The target is an N-acetyltransferase domain-containing protein, with the sequence: MTELTFRDALPADIPTMLMLSHAGDPRGSDTPPLDPASLEDPRYRAAFDAITADPNHRLIVAERSGEVVGTLQISILPGLPRFGMSRGLLENVHIRADQRGNGLGSAMVLWAIERCREAGCGIVQLTSNKVRLDAHRFYRKLGFEPSHEGFKLML

The starting binder is a nanobody, with the sequence: QVQLQESGGGLVQPGGSLRLSCAASGLTSSIFAMGWFRQAPGKEREFVAMINRISGYTDYADSVKGRFTISRDNGKNTVYLQMDSLKPEDTAVYYCAAEVVVRRGPDKLSVETSWGQGTQVTVSS

Predicted complex (target, then binder):
Amino acid sequence: MTELTFRDALPADIPTMLMLSHAGDPRGSDTPPLDPASLEDPRYRAAFDAITADPNHRLIVAERSGEVVGTLQISILPGLPRFGMSRGLLENVHIRADQRGNGLGSAMVLWAIERCREAGCGIVQLTSNKVRLDAHRFYRKLGFEPSHEGFKLML
Amino acid sequence: QVQLQESGGGLVQPGGSLRLSCAASGLTSSIFAMGWFRQAPGKEREFVAMINRISGYTDYADSVKGRFTISRDNGKNTVYLQMDSLKPEDTAVYYCAAEVVVRRGPDKLSVETSWGQGTQVTVSS
């Protein structure tokens, strides 16, 4: 059975969440090796604390058979237009590589969508790297529409 | 539970057409996508086409693009596969599939595939 159990992340999950993010880097095999010492950088704990102190953000881990196999961040974005409609934002969606291709990614994103609906969001949004065509098909299969462009400016 | 019933298979000449239907029943509100797979003798089951139940987004295997069209009824519990310009290579058992959300609590979820029994499509002179 491929059931996932979801929970809010704890500080002890930070190294696992970072390793999942690194393994899912869109550069694939061109991704620089992960430096283990970087996992202990105090800036990660500071970011974790900032995120979890804000009720509009949740860091989530997905477990299978007692192991963390996936992670994402859910943000609830208040908005003024459309009678104050809130929007859900999904970021850093990663499944452990040995767990991909068996519906776990779909389960995680569908679970997150429901959490956004329960929070009163009228839409759920995300961005995906343009080079990840399989990720685009994945989100389209789940009902997301690529209706907008994402713009990034490095500072 | 979700149950799937296929129909519309048969024998057809190369270049001909068939339309497959799949009706879903049971807990159909748990379905988020439906589609078709096929399995030729001695081969693995392969993806053919899918449609998202709500948005209507479709995707196809490269081998059938331009020849097959998946669609759904207004109730969104029946999907169709229109198969045109059929080739002998399309000979297979065609299975309807539904992607189903299974919830066992607010923080426990899986996605499972429900399968139909299959319908034979044979393309031969």

Residues are numbered sequentially along each chain, without an antibody numbering scheme. The site on the target includes the N-terminal segment from Met1 to Phe6, a helix carrying Ala107, Leu110, Trp111 and Arg115, and a helical patch containing Arg137, Arg140 and Lys141. The nanobody's CDR3 loop lies along the N-terminal segment and the first of these helices, while CDR2 faces the basic patch. All structures and binding outcomes here are computed, not measured. Each design is compared with the parent sequence, meaning the best one so far.

The first design changes Leu109 to Trp in CDR3, which appears favorable to predicted binding. Leucine forms a backbone hydrogen bond with target Leu4 and rests against Ala107 and Trp111. Tryptophan keeps that bond and the Trp111 contact, and exchanges Ala107 for Phe6, Leu110 and Glu114. Engaging this largely nonpolar surface between strand and helix may account for the gain. This design becomes the parent sequence.

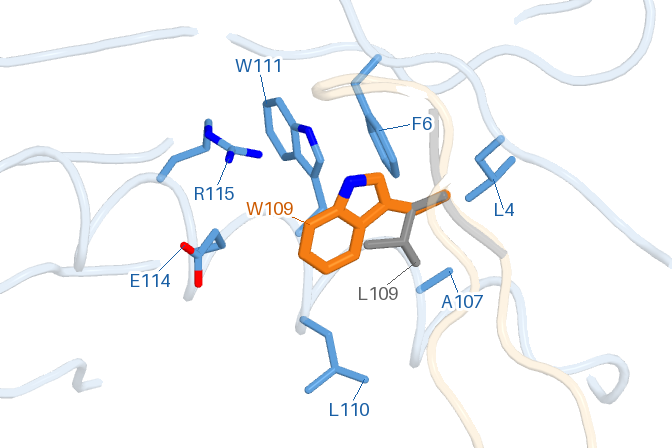
Leu109 to Trp near target Leu4, Phe6, Leu110 and Trp111, with the old side chain in gray, the new one in orange and target residues in blue. The close-ups each come from a single predicted structure, whose polar contacts are dashed; the text counts only contacts that most of the models share.

With Asn52 to Glu in CDR2 and Asp107 to Asn in CDR3, the predicted affinity falls. Asn52 hydrogen-bonds to the backbone of target Lys141, whereas glutamate only lies against Lys141 and Gly143. Asn107 reproduces the aspartate's contacts with target Phe6 and Trp111. Position 52 is therefore the likelier cause, although the pairing prevents a firm assignment. Neither replacement is kept.

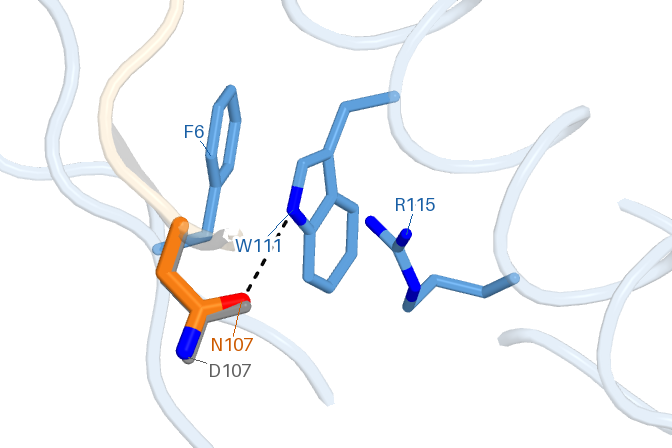
Asp107 to Asn, shown with target Phe6, Trp111 and Arg115.

Changing Asn52 to Tyr and Tyr57 to Gln, both in CDR2, probably impairs modelled binding severely. Position 52 again loses its hydrogen bond. The ring of Tyr57 lies against target Arg140 and Lys141, but glutamine only grazes Arg140 and Glu145. The binder's Met50 and Glu99 also stop packing against Lys141, suggesting a wider loosening around that lysine. The parent sequence stands.

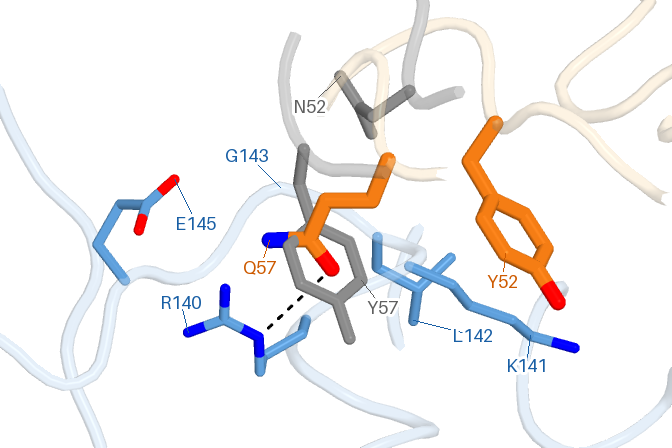
Asn52 to Tyr and Tyr57 to Gln, shown with target Arg140, Lys141, Gly143 and Glu145.

Trp109 to Val leaves predicted binding essentially unchanged. Valine retains the backbone bond to target Leu4 and touches Phe6, Ala107 and Trp111, while the binder's Val101 takes up contact with Leu110. Bulk alone thus cannot explain tryptophan's advantage over leucine. Contact with Phe6, which tryptophan and valine share and leucine lacks, is a more plausible reason. Trp109 stays.

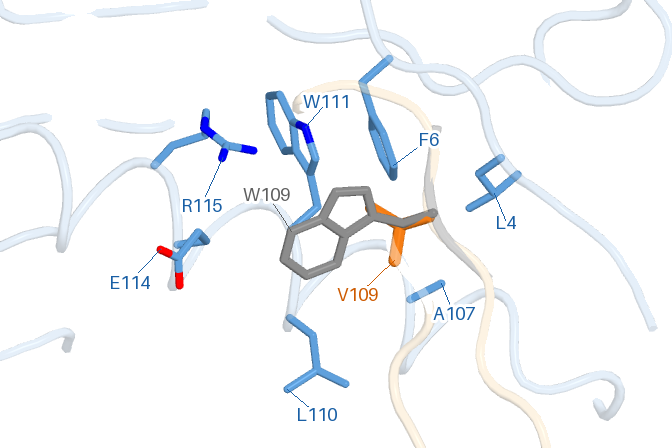
Trp109 to Val, shown with target Leu4, Phe6, Ala107 and Trp111.

The Glu99 to Asp form of the binder is expected to grip the target about as tightly as the parent sequence. At this CDR3 position the shorter aspartate gives up packing against target Lys141 but preserves the salt bridge to it. The charge seems to matter more than the length of the chain bearing it. Glu99 is retained.

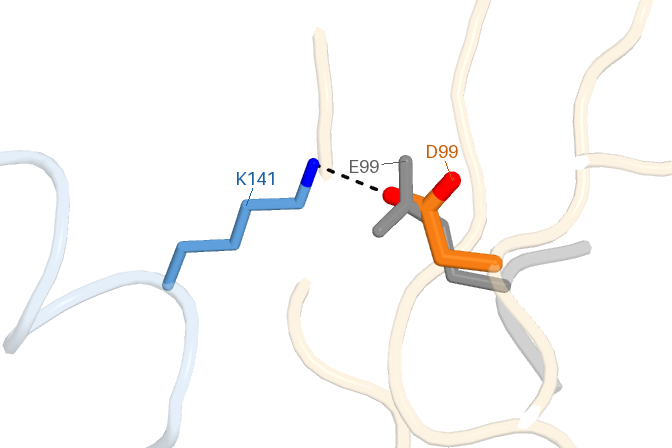
Glu99 to Asp, shown with target Lys141.

Asp59 to Leu, in CDR2, seems unfavorable to computed binding. Both side chains make only glancing contact with target Arg137 here, so direct contacts explain little. Aspartate does form a salt bridge with that arginine in the starting model, and removing a negative charge beside a basic patch may be costly. The binder's Tyr57 and Glu99 also lose their packing on Lys141. The replacement is discarded.

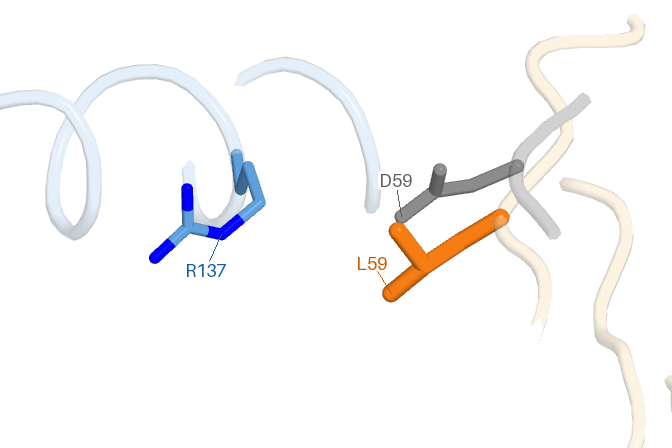
Asp59 to Leu, shown with target Arg137.

When Tyr57 to Arg is combined with Asp59 to Leu, the predicted affinity drops. Arg57 leaves target Arg140 and Lys141 to form a salt bridge with Glu145, and Leu59 settles against Arg137 and Arg140. These new contacts do not rescue the design. Since Leu59 is unfavorable by itself, the arginine's own effect remains uncertain. The parent sequence is unchanged.

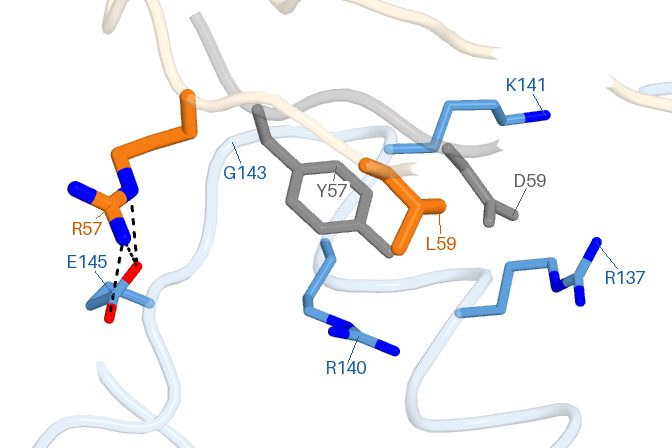
Tyr57 to Arg and Asp59 to Leu, shown with target Arg137, Arg140, Lys141 and Glu145.

Met50 to Ala, in CDR2, is likely to impair binding in the model. Methionine packs against target Lys141, while alanine makes no lasting contact. The binder's Tyr57 also shifts from Arg140 and Lys141 toward Phe144 and Glu145. Lysine has a long hydrocarbon stem beneath its charge, and methionine presumably supplies a nonpolar cover that alanine is too short to provide. Met50 stays.

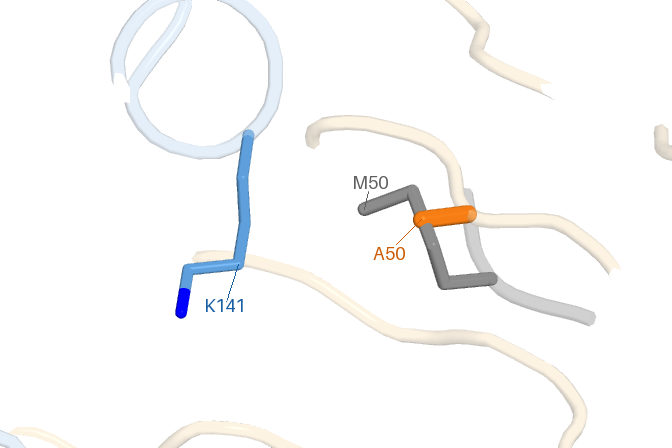
Met50 to Ala, shown with target Lys141.

Asn52 to Ser strengthens predicted binding. Serine preserves the hydrogen bond to the backbone of target Lys141 and also packs against that residue. Around it, the binder's Ala33 meets Lys141, Ile54 meets Leu142 and Phe32 meets Ser106, although the salt bridge from binder Arg104 to target Glu3 is lost. A smaller hydrogen-bond donor may let the loops sit closer to the target. This design becomes the parent sequence.

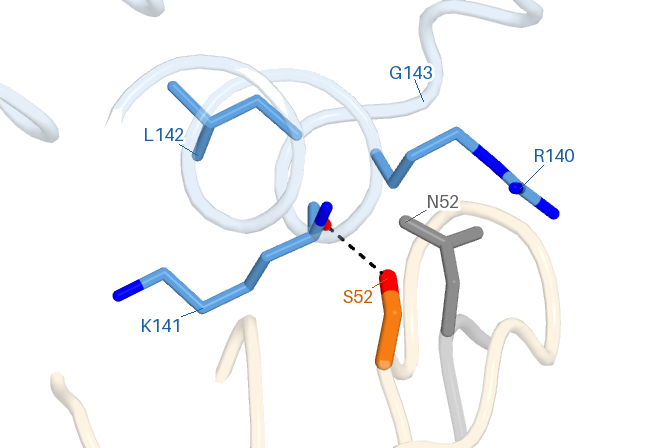
Asn52 to Ser, shown with target Arg140, Lys141, Leu142 and Gly143.

The Trp109 to Tyr form is modelled as holding the target about equally well. Tyrosine keeps the backbone bond to target Leu4 and the packing against Phe6, Leu110 and Trp111, giving up Glu114. This agrees with the idea that several side chains can serve here if they reach Phe6. Trp109 is kept.

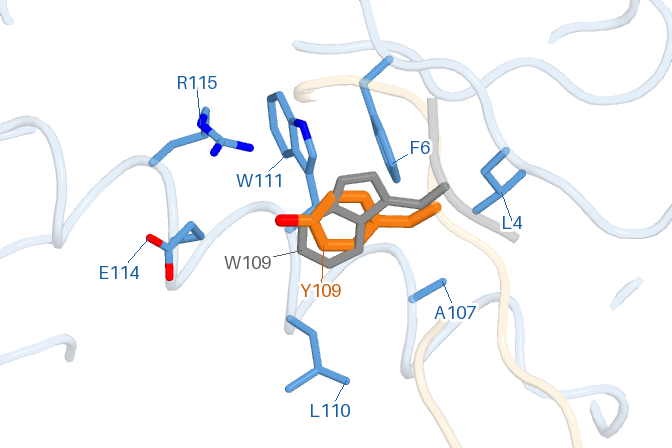
Trp109 to Tyr, shown with target Leu4, Phe6, Leu110 and Trp111.

Asp59 to Leu together with Ser110 to Lys, in CDR3, appears unfavorable to predicted binding. In the current parent sequence Asp59 forms a salt bridge with target Arg137, which leucine can touch but cannot pair with. Ser110 rests against target Met1, whereas lysine merely brushes Thr2 and Glu3. Leu59 could account for the decline, so the lysine cannot be judged separately. Neither is carried forward.

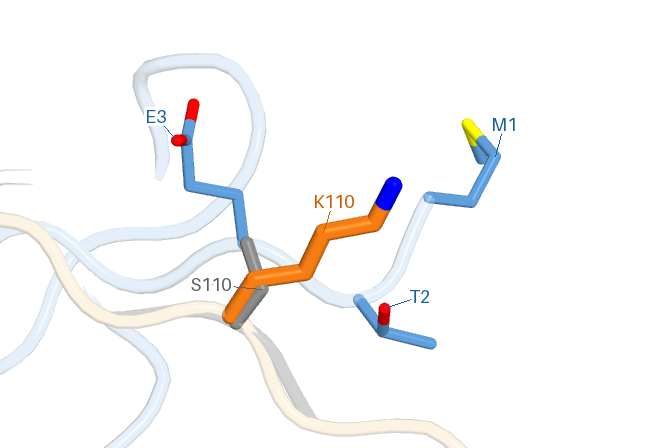
Ser110 to Lys, shown with target Met1, Thr2 and Glu3.

With Tyr57 to Ile and, in CDR3, Val101 to Tyr, the expected affinity falls sharply. Ile57 keeps contact with target Arg140 but trades Lys141 for Glu145. Val101 packs against target Ala107, while the bulkier tyrosine only skims Leu110. Backbone-directed hydrogen bonds also disappear, from binder Ser55 to target Arg140 and from binder Val111 to target Thr2. Both loops are disturbed, and either replacement could be responsible. The parent sequence stands.

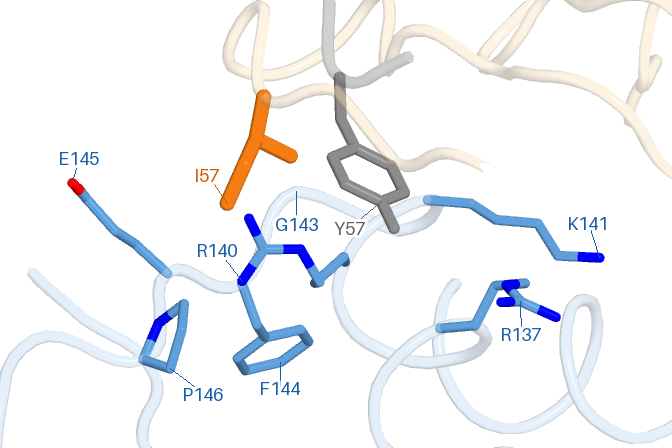
Tyr57 to Ile, shown with target Arg137, Arg140, Lys141 and Glu145.

Returning Ser52 to Asn while changing Val111 to Ile in CDR3 probably impairs modelled binding greatly. Asparagine keeps the hydrogen bond to target Lys141, but the surrounding contacts gained with serine vanish. Ile111 loses valine's backbone bond to target Thr2 and shifts from Thr2 and Leu104 toward Ser106 and Ala107. Undoing the serine plausibly explains part of the loss, and weaker strand pairing may add to it. Both replacements are rejected.

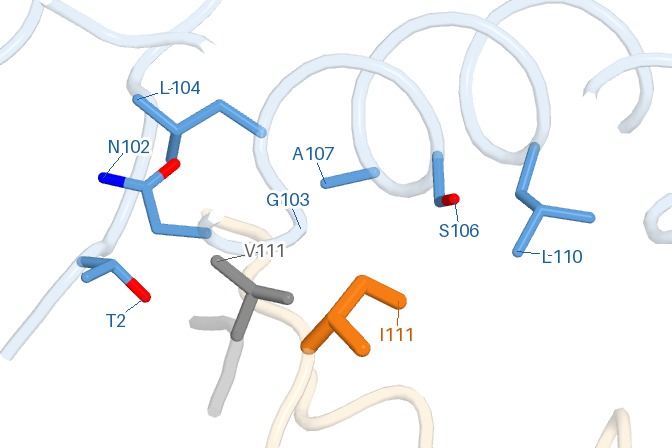
Val111 to Ile, shown with target Thr2, Gly103, Leu104, Ser106 and Ala107.

Phe32 to Val in CDR1, combined with Pro106 to Arg in CDR3, strengthens computed binding. Valine exchanges phenylalanine's contacts with target Ser106, Leu110 and Leu142 for Lys141, and the binder's Ile54 now reaches Leu110. Arginine retains proline's backbone hydrogen bonds to target Trp111 and Arg115, packs against Arg115 and forms a salt bridge with Glu118. That pairing may offset the nearby positive charges of target Arg58 and Arg115, but neither replacement can be credited alone. Both enter the parent sequence.

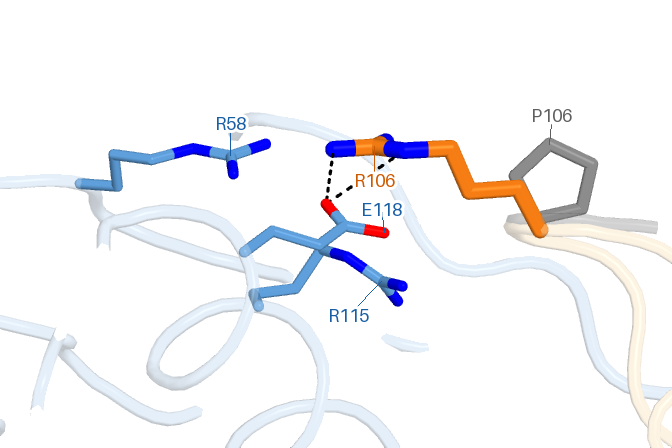
Pro106 to Arg, shown with target Arg58, Arg115 and Glu118.

The form carrying Ile54 to Glu in CDR2 and Arg106 to Tyr is predicted to grip less tightly. Ile54 covers target Leu110 and Leu142, a nonpolar surface ill suited to a carboxylate, and glutamate makes no stable contact. The binder's Ser52 and Ser55 also lose their hydrogen bonds to Lys141. Tyr106 hydrogen-bonds to target Arg115 and Glu118 but cannot form the salt bridge. Either change may contribute, and neither is kept.

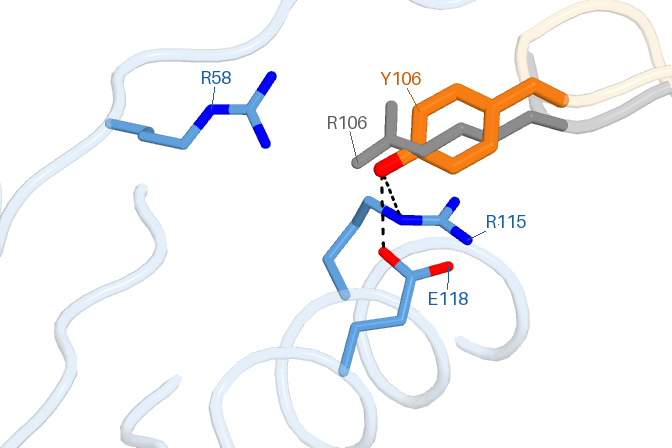
Arg106 to Tyr, shown with target Arg58, Arg115 and Glu118.

Ser52 to Asp seems strongly unfavorable to predicted binding. Aspartate still touches target Lys141 but loses the hydrogen bond to its backbone. The binder's Ile54 comes away from Leu110 and Leu142, and its Ser55 no longer bonds to Arg140. An acid might look attractive beside a lysine, but this position apparently needs a hydrogen-bond donor, which a carboxylate is not. Ser52 stays.

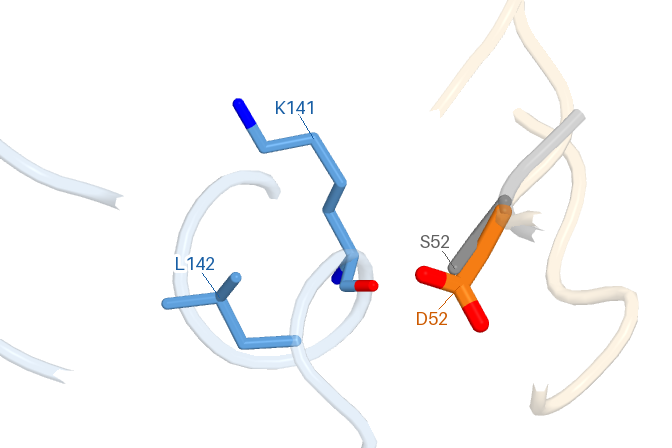
Ser52 to Asp, shown with target Lys141 and Leu142.

With Arg106 to Lys, the predicted affinity stays about where it was. Lysine preserves the backbone bonds to target Trp111 and Arg115, the packing on Arg115 and the salt bridge with Glu118. Either long, positively charged side chain appears to suit the position, and Arg106 is retained.

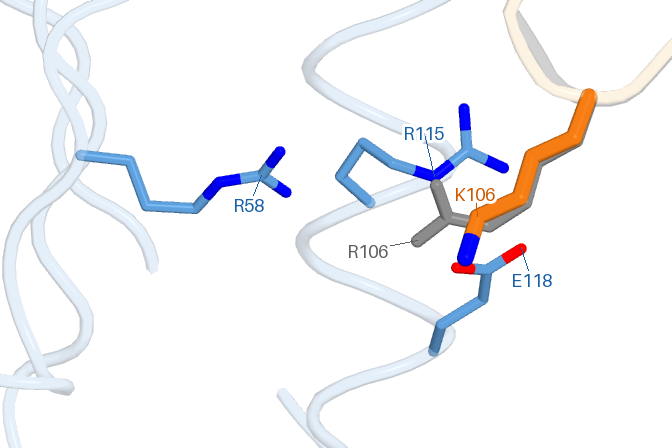
Arg106 to Lys, shown with target Arg58, Arg115 and Glu118.

The best design overall carries Phe32 to Val, Asn52 to Ser, Pro106 to Arg and Leu109 to Trp. It is predicted to bind far better than the starting nanobody, and its interface is modelled with confidence.

Its sequence is: QVQLQESGGGLVQPGGSLRLSCAASGLTSSIVAMGWFRQAPGKEREFVAMISRISGYTDYADSVKGRFTISRDNGKNTVYLQMDSLKPEDTAVYYCAAEVVVRRGRDKWSVETSWGQGTQVTVSS

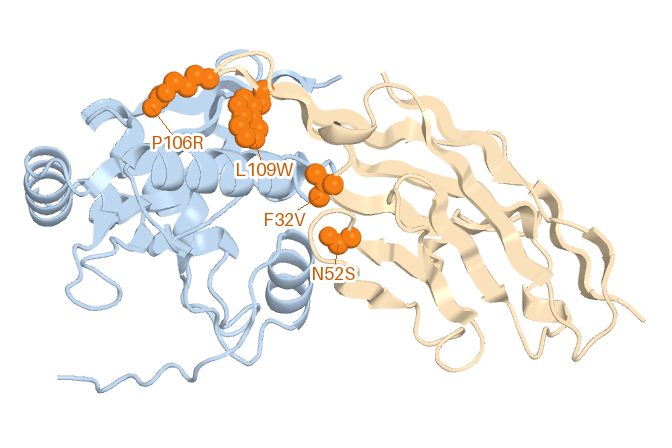
The whole final complex, with the target in pale blue, the binder in pale orange and side chains that differ from the start as orange spheres.

The predictions favor a binder that surrounds target Lys141 while pairing its CDR3 backbone with the target's N-terminal strand. Around the lysine, they favor a small hydrogen-bond donor, serine, at binder position 52, methionine over alanine at 50, and an acid of either length at 99. Aspartate is preferred to leucine at 59, facing target Arg137. Tyr57 against the basic patch and Ile54 against the target's leucines look worth keeping, though both are varied only in pairs.

Along the strand, binder residues 107, 109 and 111 supply the backbone bonds, and position 109 accepts tryptophan, tyrosine or valine, each touching target Phe6. Arginine or lysine at 106 can pair with target Glu118, although the gain with arginine is seen only alongside Val32. The predictions argue most clearly against an acid at 52, shortening Met50 to alanine and swapping the charge at 59 for leucine. On the weaker evidence of paired replacements, they also discourage a bulky residue at 52, an acid at 54 and larger side chains at 101 or 111.